# Tuning an antibody Fv against a Spirochaetota PilZ domain protein

The starting design was an antibody Fv lying across the loops and strands of a PilZ domain-containing protein from Spirochaetota. All structures and outcomes here were model predictions, so experiments might show different effects on binding.

Target sequence: MSEHRMEPRNQGYAKTIMDSRPGYLRNLTEEGCKIVTVSALPYSIGEILTFQILPDETSGLDRMTVTAELRWEKKDGPYFVYGFLISNFASENDREIYFKLVTQYNRA

Starting Fv: VH: QVQLVQSGAELKKPGASVKLSCKASGYGFTNSYISWVKQATGQGLEWIGEIYVKNGKTYYNEKFKGRATLTADKSTSTAYMELRSLRSEDSAVYFCARLIVGVDVEIWGTGTTVTVSS VL: DIQMTQSPSSLSASVGDRVTITCKASDHIDDELAWYQQKPGQAPRLLISGANARHTGVPSRFSGSGTGKDYTLTISSLQPEDFATYYCQQEYKVPFTFGGGTKVEIK

Numbering runs sequentially along each chain. Residues labelled heavy or light belong to the Fv, and all others to the target.

The target's N-terminal loop lay between the two chains. Heavy Glu50 hydrogen-bonded to His4 and formed a salt bridge with Arg5, with heavy Tyr33 and light Phe96 alongside. Heavy CDR1 met Glu31, heavy CDR3 reached Gly32 to Lys34 and Trp72, and light CDR2 followed the strand from Arg71 to Lys74. Each step mutated the best design so far, the parent.

## The loops around Glu31 and Trp72

Step 1 was heavy G28H with light N52F, and predicted binding fell relative to the parent. Heavy Gly28 had made a backbone hydrogen bond to Glu31, while light Asn52 had only grazed Glu73 to Lys75. The mutant could not be placed reliably, so there were no new contacts to explain the drop.

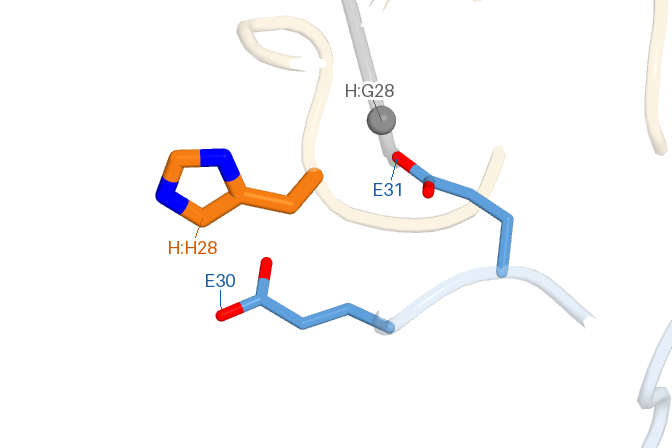
Heavy G28H near target Glu30 and Glu31, with the old side chain gray, the new one orange and target residues blue. These views use one predicted model apiece and draw its polar contacts as dashes; the discussion ignores those that don't recur across predictions.

Step 2, heavy L99W/V103P, was predicted to improve binding and became the parent. Heavy Trp99 rested against Arg5 as the leucine had, and an indole ring is a good partner for arginine's flat, charged tip. Heavy Pro103 kept the valine's contacts with Gly32 and Cys33 and its backbone bond to Trp72. New backbone-mediated hydrogen bonds joined heavy Phe29 to Glu31, heavy Tyr33 to Met6 and heavy Val101 to Thr29. The loops may have settled better, though this step could not divide the credit.

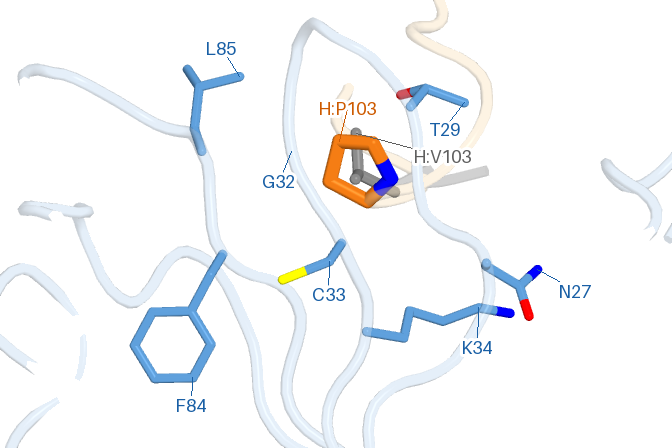
Heavy V103P among target Thr29, Gly32, Cys33, Lys34 and Leu85.

## Heavy CDR2 and the N-terminal loop

Step 3, heavy K57E, seemed to favor complex formation in the model and was carried forward. Neither side chain held any lasting contact with the target. Elsewhere, heavy Asn31 gained a backbone bond to Glu31, and light Thr56 met Ile45. A longer-range charge effect was possible, but the local contacts offered no explanation.

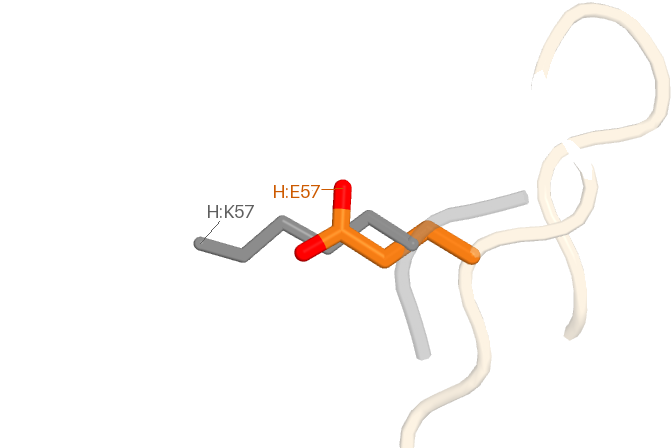
Heavy K57E, with no target residue near enough to be drawn.

In step 4, heavy E50N seemed to hurt predicted binding. The glutamate had engaged both His4 and Arg5, and the shorter, neutral asparagine held neither. Heavy Tyr33, Tyr59 and Val101 also lost contacts with Met6, His4 and Pro8, respectively. This suggested that the acid anchored the whole N-terminal loop.

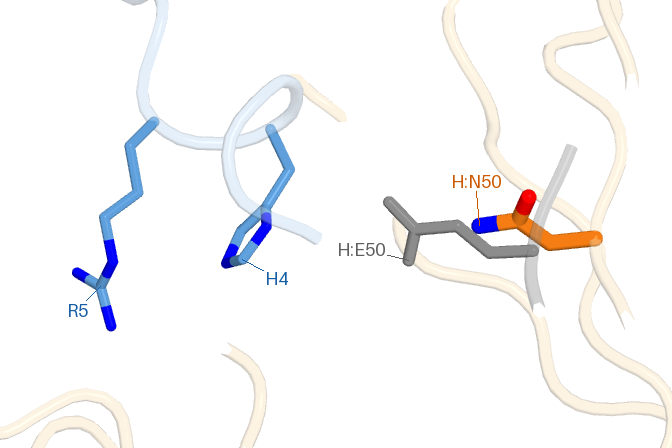
Heavy E50N beside target His4 and Arg5.

Step 5, heavy F29L/Y59L, would be expected to trail the parent in a binding test. Heavy Leu29 lost the phenylalanine's backbone bond to Glu31, and heavy Leu59 only brushed His4, where the tyrosine had sat snugly. A flat ring may suit that histidine better, but either mutation could have been responsible.

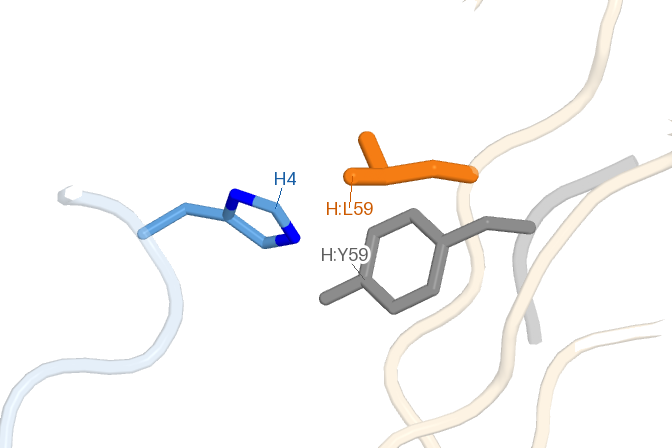
Heavy Y59L next to target His4.

## Heavy CDR3 and the light-chain loops

Step 6 combined heavy I100R with light H55Y, and modelled binding dropped sharply. Heavy Ile100 had nestled against Glu31 and Leu85, and light His55 against Trp72. Both replacements were larger, and one put a charge beside a leucine, so crowding or charge burial was plausible. No dependable arrangement of the complex emerged to check either idea.

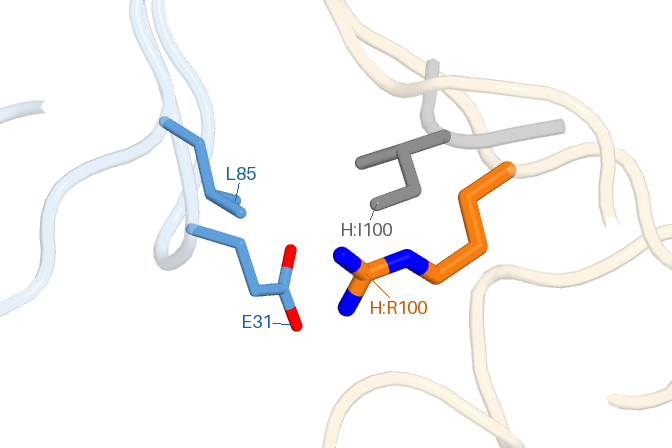
Heavy I100R near target Glu31 and Leu85.

Step 7, heavy P103V with light Y92R, was predicted to impair binding. Heavy Val103 kept Gly32, Cys33 and the Trp72 bond but missed Leu85, which the proline touched in this parent. Light Arg92 preserved the tyrosine's contacts with Glu3 and added a hydrogen bond to the Met1 backbone. That extra bond was not enough to carry the pair.

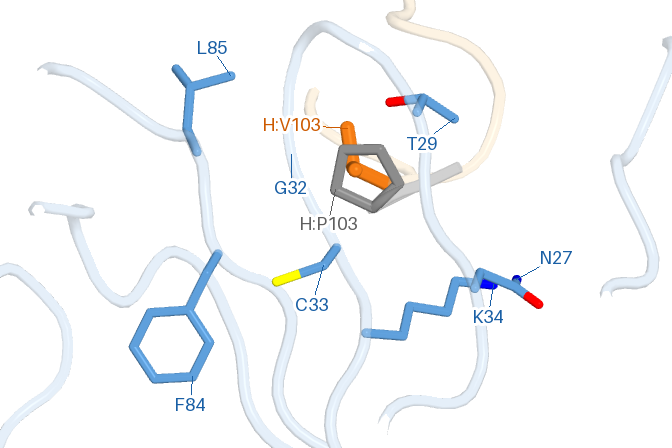
Heavy P103V beside target Gly32, Cys33 and Leu85.

Step 8, heavy Y52V/I107W, seemed to leave predicted complex formation about unchanged, and the parent was retained. Both positions had been marginal. Heavy Val52 now met His4, and heavy Trp107 leaned on Leu85. However, heavy Val2 lost Leu85, and heavy Tyr27 traded Ser87 and Phe89 for other neighbors, so gains and losses may have cancelled.

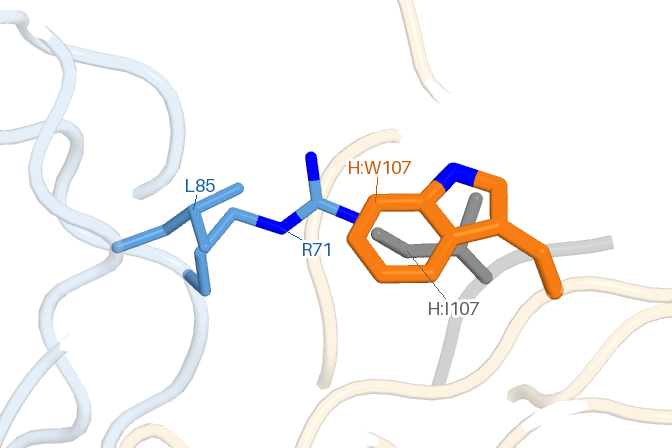
Heavy I107W near target Arg71 and Leu85.

In step 9, heavy T30Y with light K93Y appeared to weaken computed binding. Heavy Thr30 had skimmed Glu31, and light Lys93 had lain against Glu3, a sensible place for a positive side chain. Neither tyrosine found a stable partner. Heavy Phe29 and Asn31 also lost their backbone bonds to Glu31, hinting at a disturbed CDR1.

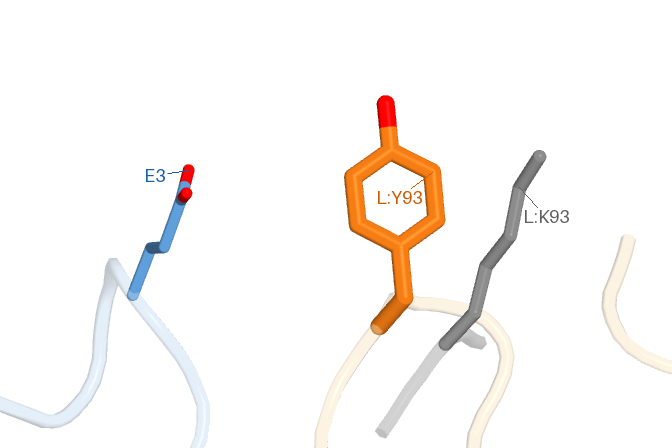
Light K93Y beside target Glu3.

Step 10, heavy P103I with light H55I, was predicted to finish far behind the parent. Heavy Ile103 touched Glu31 through Lys34 and kept the Trp72 bond, but lost Leu85. Light Ile55 gave up the histidine's contact with Trp72, and heavy Asn31 lost its hydrogen bonds to Glu31. This large drop and the one in step 6 both involved light His55, which made it a suspect, although it was never changed alone.

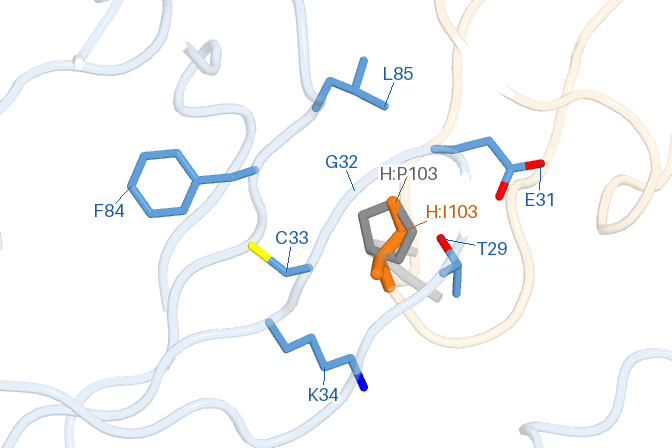
Heavy P103I among target Glu31, Gly32, Cys33, Lys34 and Leu85.

## Heavy CDR1 and the acidic turn

Step 11, heavy N31K, sent predicted binding steeply downward. The asparagine had touched Thr29 and held Glu31 through side-chain and backbone hydrogen bonds. Lysine might look ideal beside a glutamate, but it reached instead to Glu7 for a salt bridge and to Asn106 for a hydrogen bond. Heavy Phe29 lost its Glu31 bond too. The short amide's fit apparently mattered more than a new charge pair.

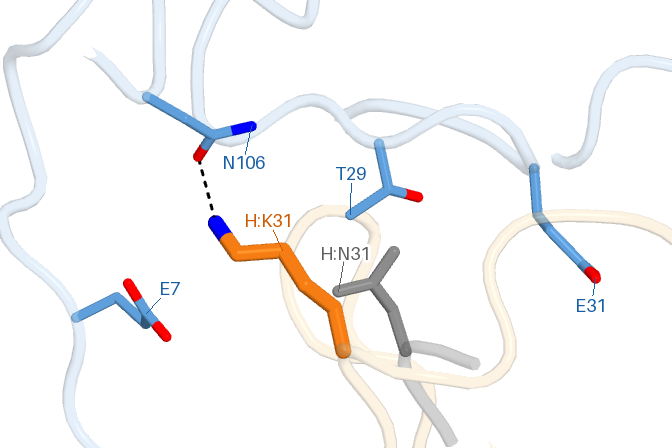
Heavy N31K with target Glu7, Thr29, Glu31 and Asn106.

Step 12, heavy Y27M/G28V, made little difference to computed binding and was not kept. Heavy Tyr27 had covered Ile86 to Phe89, while the methionine found no consistent partner. Heavy Val28 pressed against Glu30 and Glu31, which the glycine had hardly reached, and may have made up for that loss.

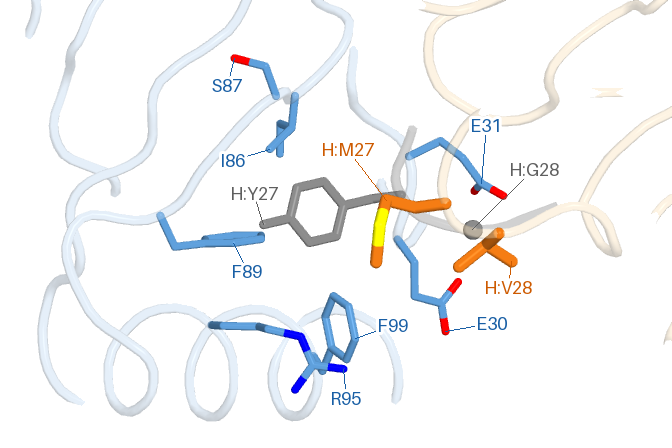
Heavy Y27M/G28V near target Glu30, Glu31, Ile86 and Phe89.

Step 13, heavy Y27M/Y59F, seemed to leave the modelled complex about as favorable as the parent's, which stayed in place. This time heavy Met27 touched Ile86 and Phe89, retaining the hydrophobic part of the tyrosine's patch. Heavy Phe59 stayed against His4, suggesting that the hydroxyl there was dispensable.

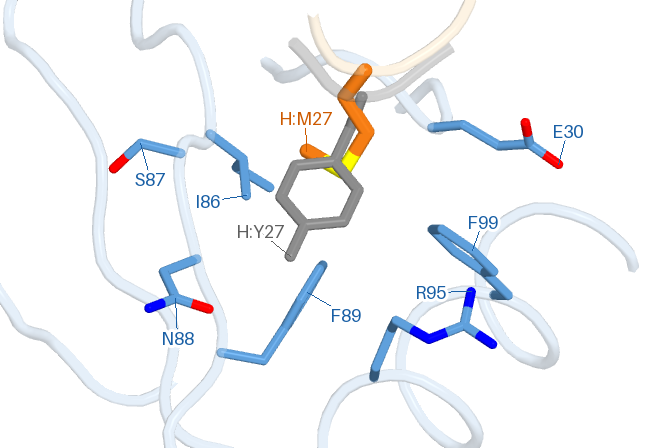
Heavy Y27M near target Ile86, Ser87, Asn88 and Phe89.

In step 14, heavy N31D/P103I looked harmful to predicted binding. Heavy Asp31 lost all of the asparagine's contacts, plausibly because a carboxylate cannot donate the amide's hydrogen bonds and would repel Glu31. Heavy Ile103 kept Gly32, Cys33 and the Trp72 bond but again missed Leu85. Both mutations could have contributed.

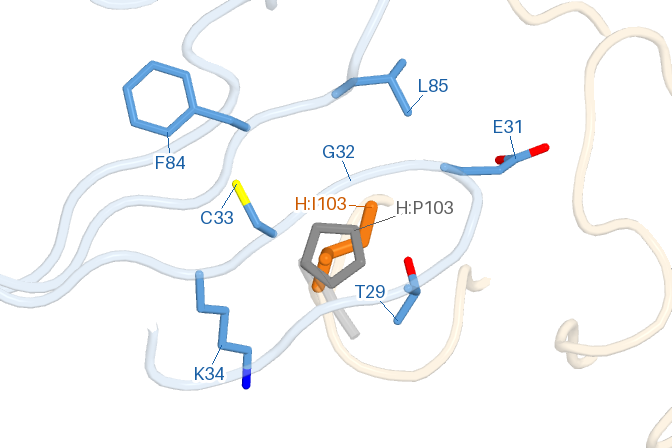
Heavy N31D/P103I, showing heavy position 103 beside target Gly32, Cys33 and Leu85.

## The central strands and their flanking loops

Step 15, heavy V105S with light N52G, would be expected to bind far less well than the parent. Heavy Val105 had touched Arg71 and Leu85. The serine hydrogen-bonded to Arg71 but left Leu85, while light position 52 stayed peripheral. Lost hydrophobic cover or a floppier light CDR2 might have contributed, but the contacts did not account for so large a drop.

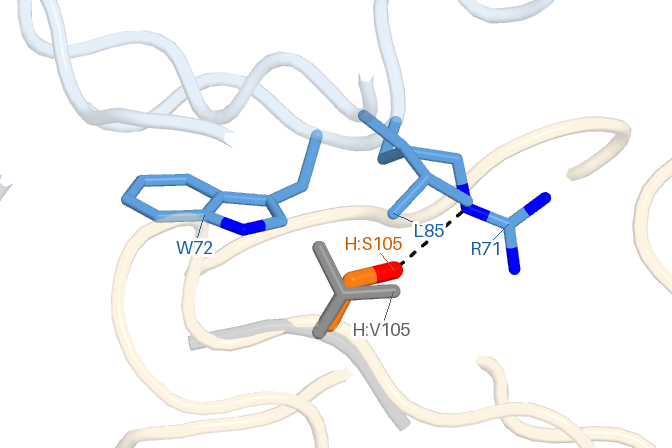
Heavy V105S near target Arg71, Trp72 and Leu85.

Step 16 was heavy P103V alone, and binding moved downward in the model. The valine retained Gly32, Cys33 and the Trp72 bond but lost Leu85, and heavy Val2 and Tyr27 slipped off Leu85 and Phe89, respectively. This isolated a benefit of the proline introduced in step 2. Its ring probably held CDR3 in a suitable shape, consistent with every valine or isoleucine replacement falling behind.

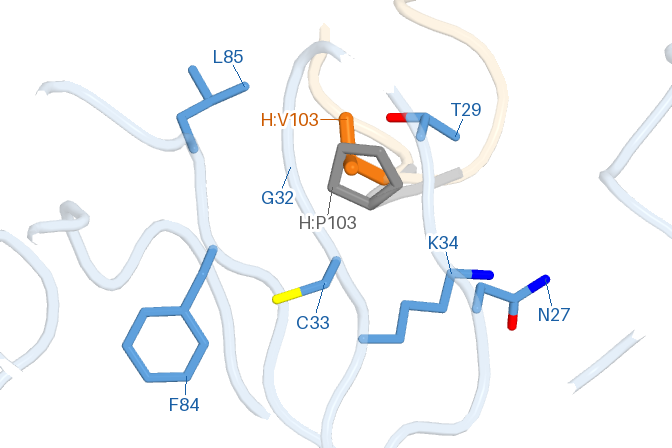
Heavy P103V with target Gly32, Cys33, Lys34, Phe84 and Leu85.

Step 17, heavy G28Y with light Y92H, was predicted to strengthen binding and became the parent. Heavy Tyr28 spread across Glu30, Glu31 and Phe99, where glycine had offered almost nothing. Heavy Tyr27 also reached Phe99, and heavy Asn31 gained a hydrogen bond to Glu30. Light His92 kept the backbone bond to Glu3 without the tyrosine's packing, and light Glu32 added a bond to the Ser2 backbone. The aromatic cluster was an appealing explanation, but neither mutation was tried separately.

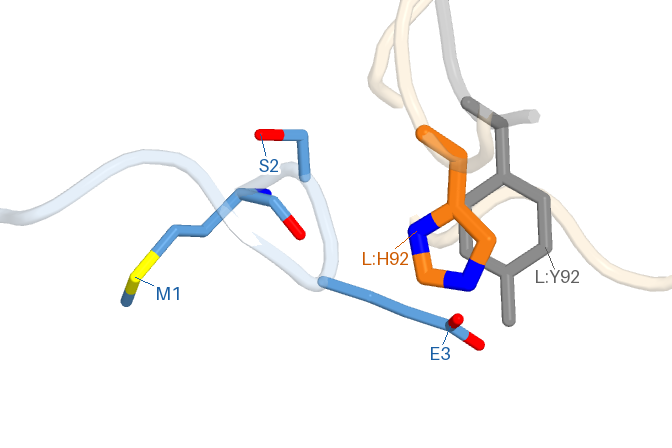
Light Y92H beside target Met1, Ser2 and Glu3.

Step 18, heavy Y28S/N31D, seemed to disfavor the predicted complex relative to this new parent. Heavy Ser28 touched Glu30 and made a backbone bond to Glu31, but no longer reached Phe99. Heavy Asp31 kept only Thr29, losing the hydrogen bonds to both glutamates. A new salt bridge from heavy Arg98 to Glu31 evidently did not compensate.

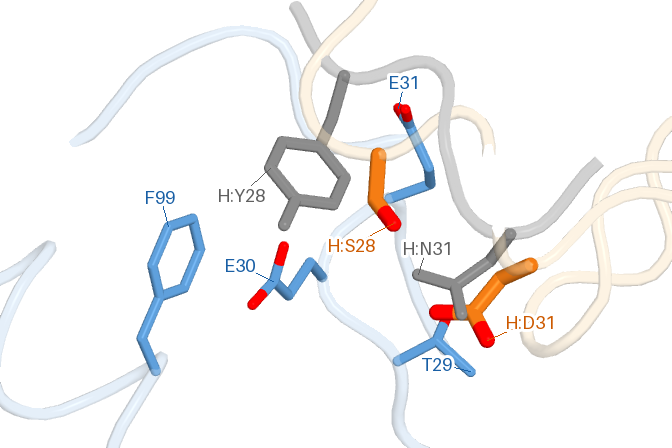
Heavy Y28S/N31D near target Thr29, Glu30, Glu31 and Phe99.

## The interface as a whole

The best design came from step 17 and carried heavy G28Y/K57E/L99W/V103P and light Y92H. It was predicted to bind far better than the starting Fv, with a confidently modelled interface.

Final Fv: VH: QVQLVQSGAELKKPGASVKLSCKASGYYFTNSYISWVKQATGQGLEWIGEIYVKNGETYYNEKFKGRATLTADKSTSTAYMELRSLRSEDSAVYFCARWIVGPDVEIWGTGTTVTVSS VL: DIQMTQSPSSLSASVGDRVTITCKASDHIDDELAWYQQKPGQAPRLLISGANARHTGVPSRFSGSGTGKDYTLTISSLQPEDFATYYCQQEHKVPFTFGGGTKVEIK

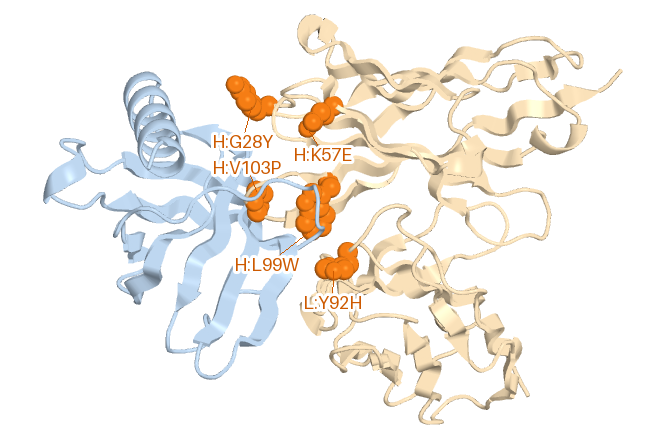
The final complex, with the target pale blue, the Fv pale orange and side chains that differ from the start as orange spheres.

Single mutations gave the clearest guidance. The predictions favored an acid at heavy 50 for His4 and Arg5, a short neutral amide at heavy 31 for Glu30 and Glu31, and proline at heavy 103 against Gly32 and Cys33. They also preferred glutamate to lysine at heavy 57, without a direct contact.

Paired mutations gave softer support for tyrosine at heavy 28 near Phe99, an aromatic ring at heavy 59 against His4, and hydrophobic side chains at heavy 100 and 105 around Leu85 and Arg71. They likewise pointed to keeping light His55 against Trp72 and light Lys93 by Glu3. Heavy Trp99 and light His92 belonged to favored pairs, though their own contributions remained unknown, and heavy 27 appeared to tolerate methionine.

The predictions argued against a charge of either sign at heavy 31, removing the acid at heavy 50, or swapping heavy Pro103 for a branched side chain. New salt bridges and hydrogen bonds did not rescue designs that gave up these anchors.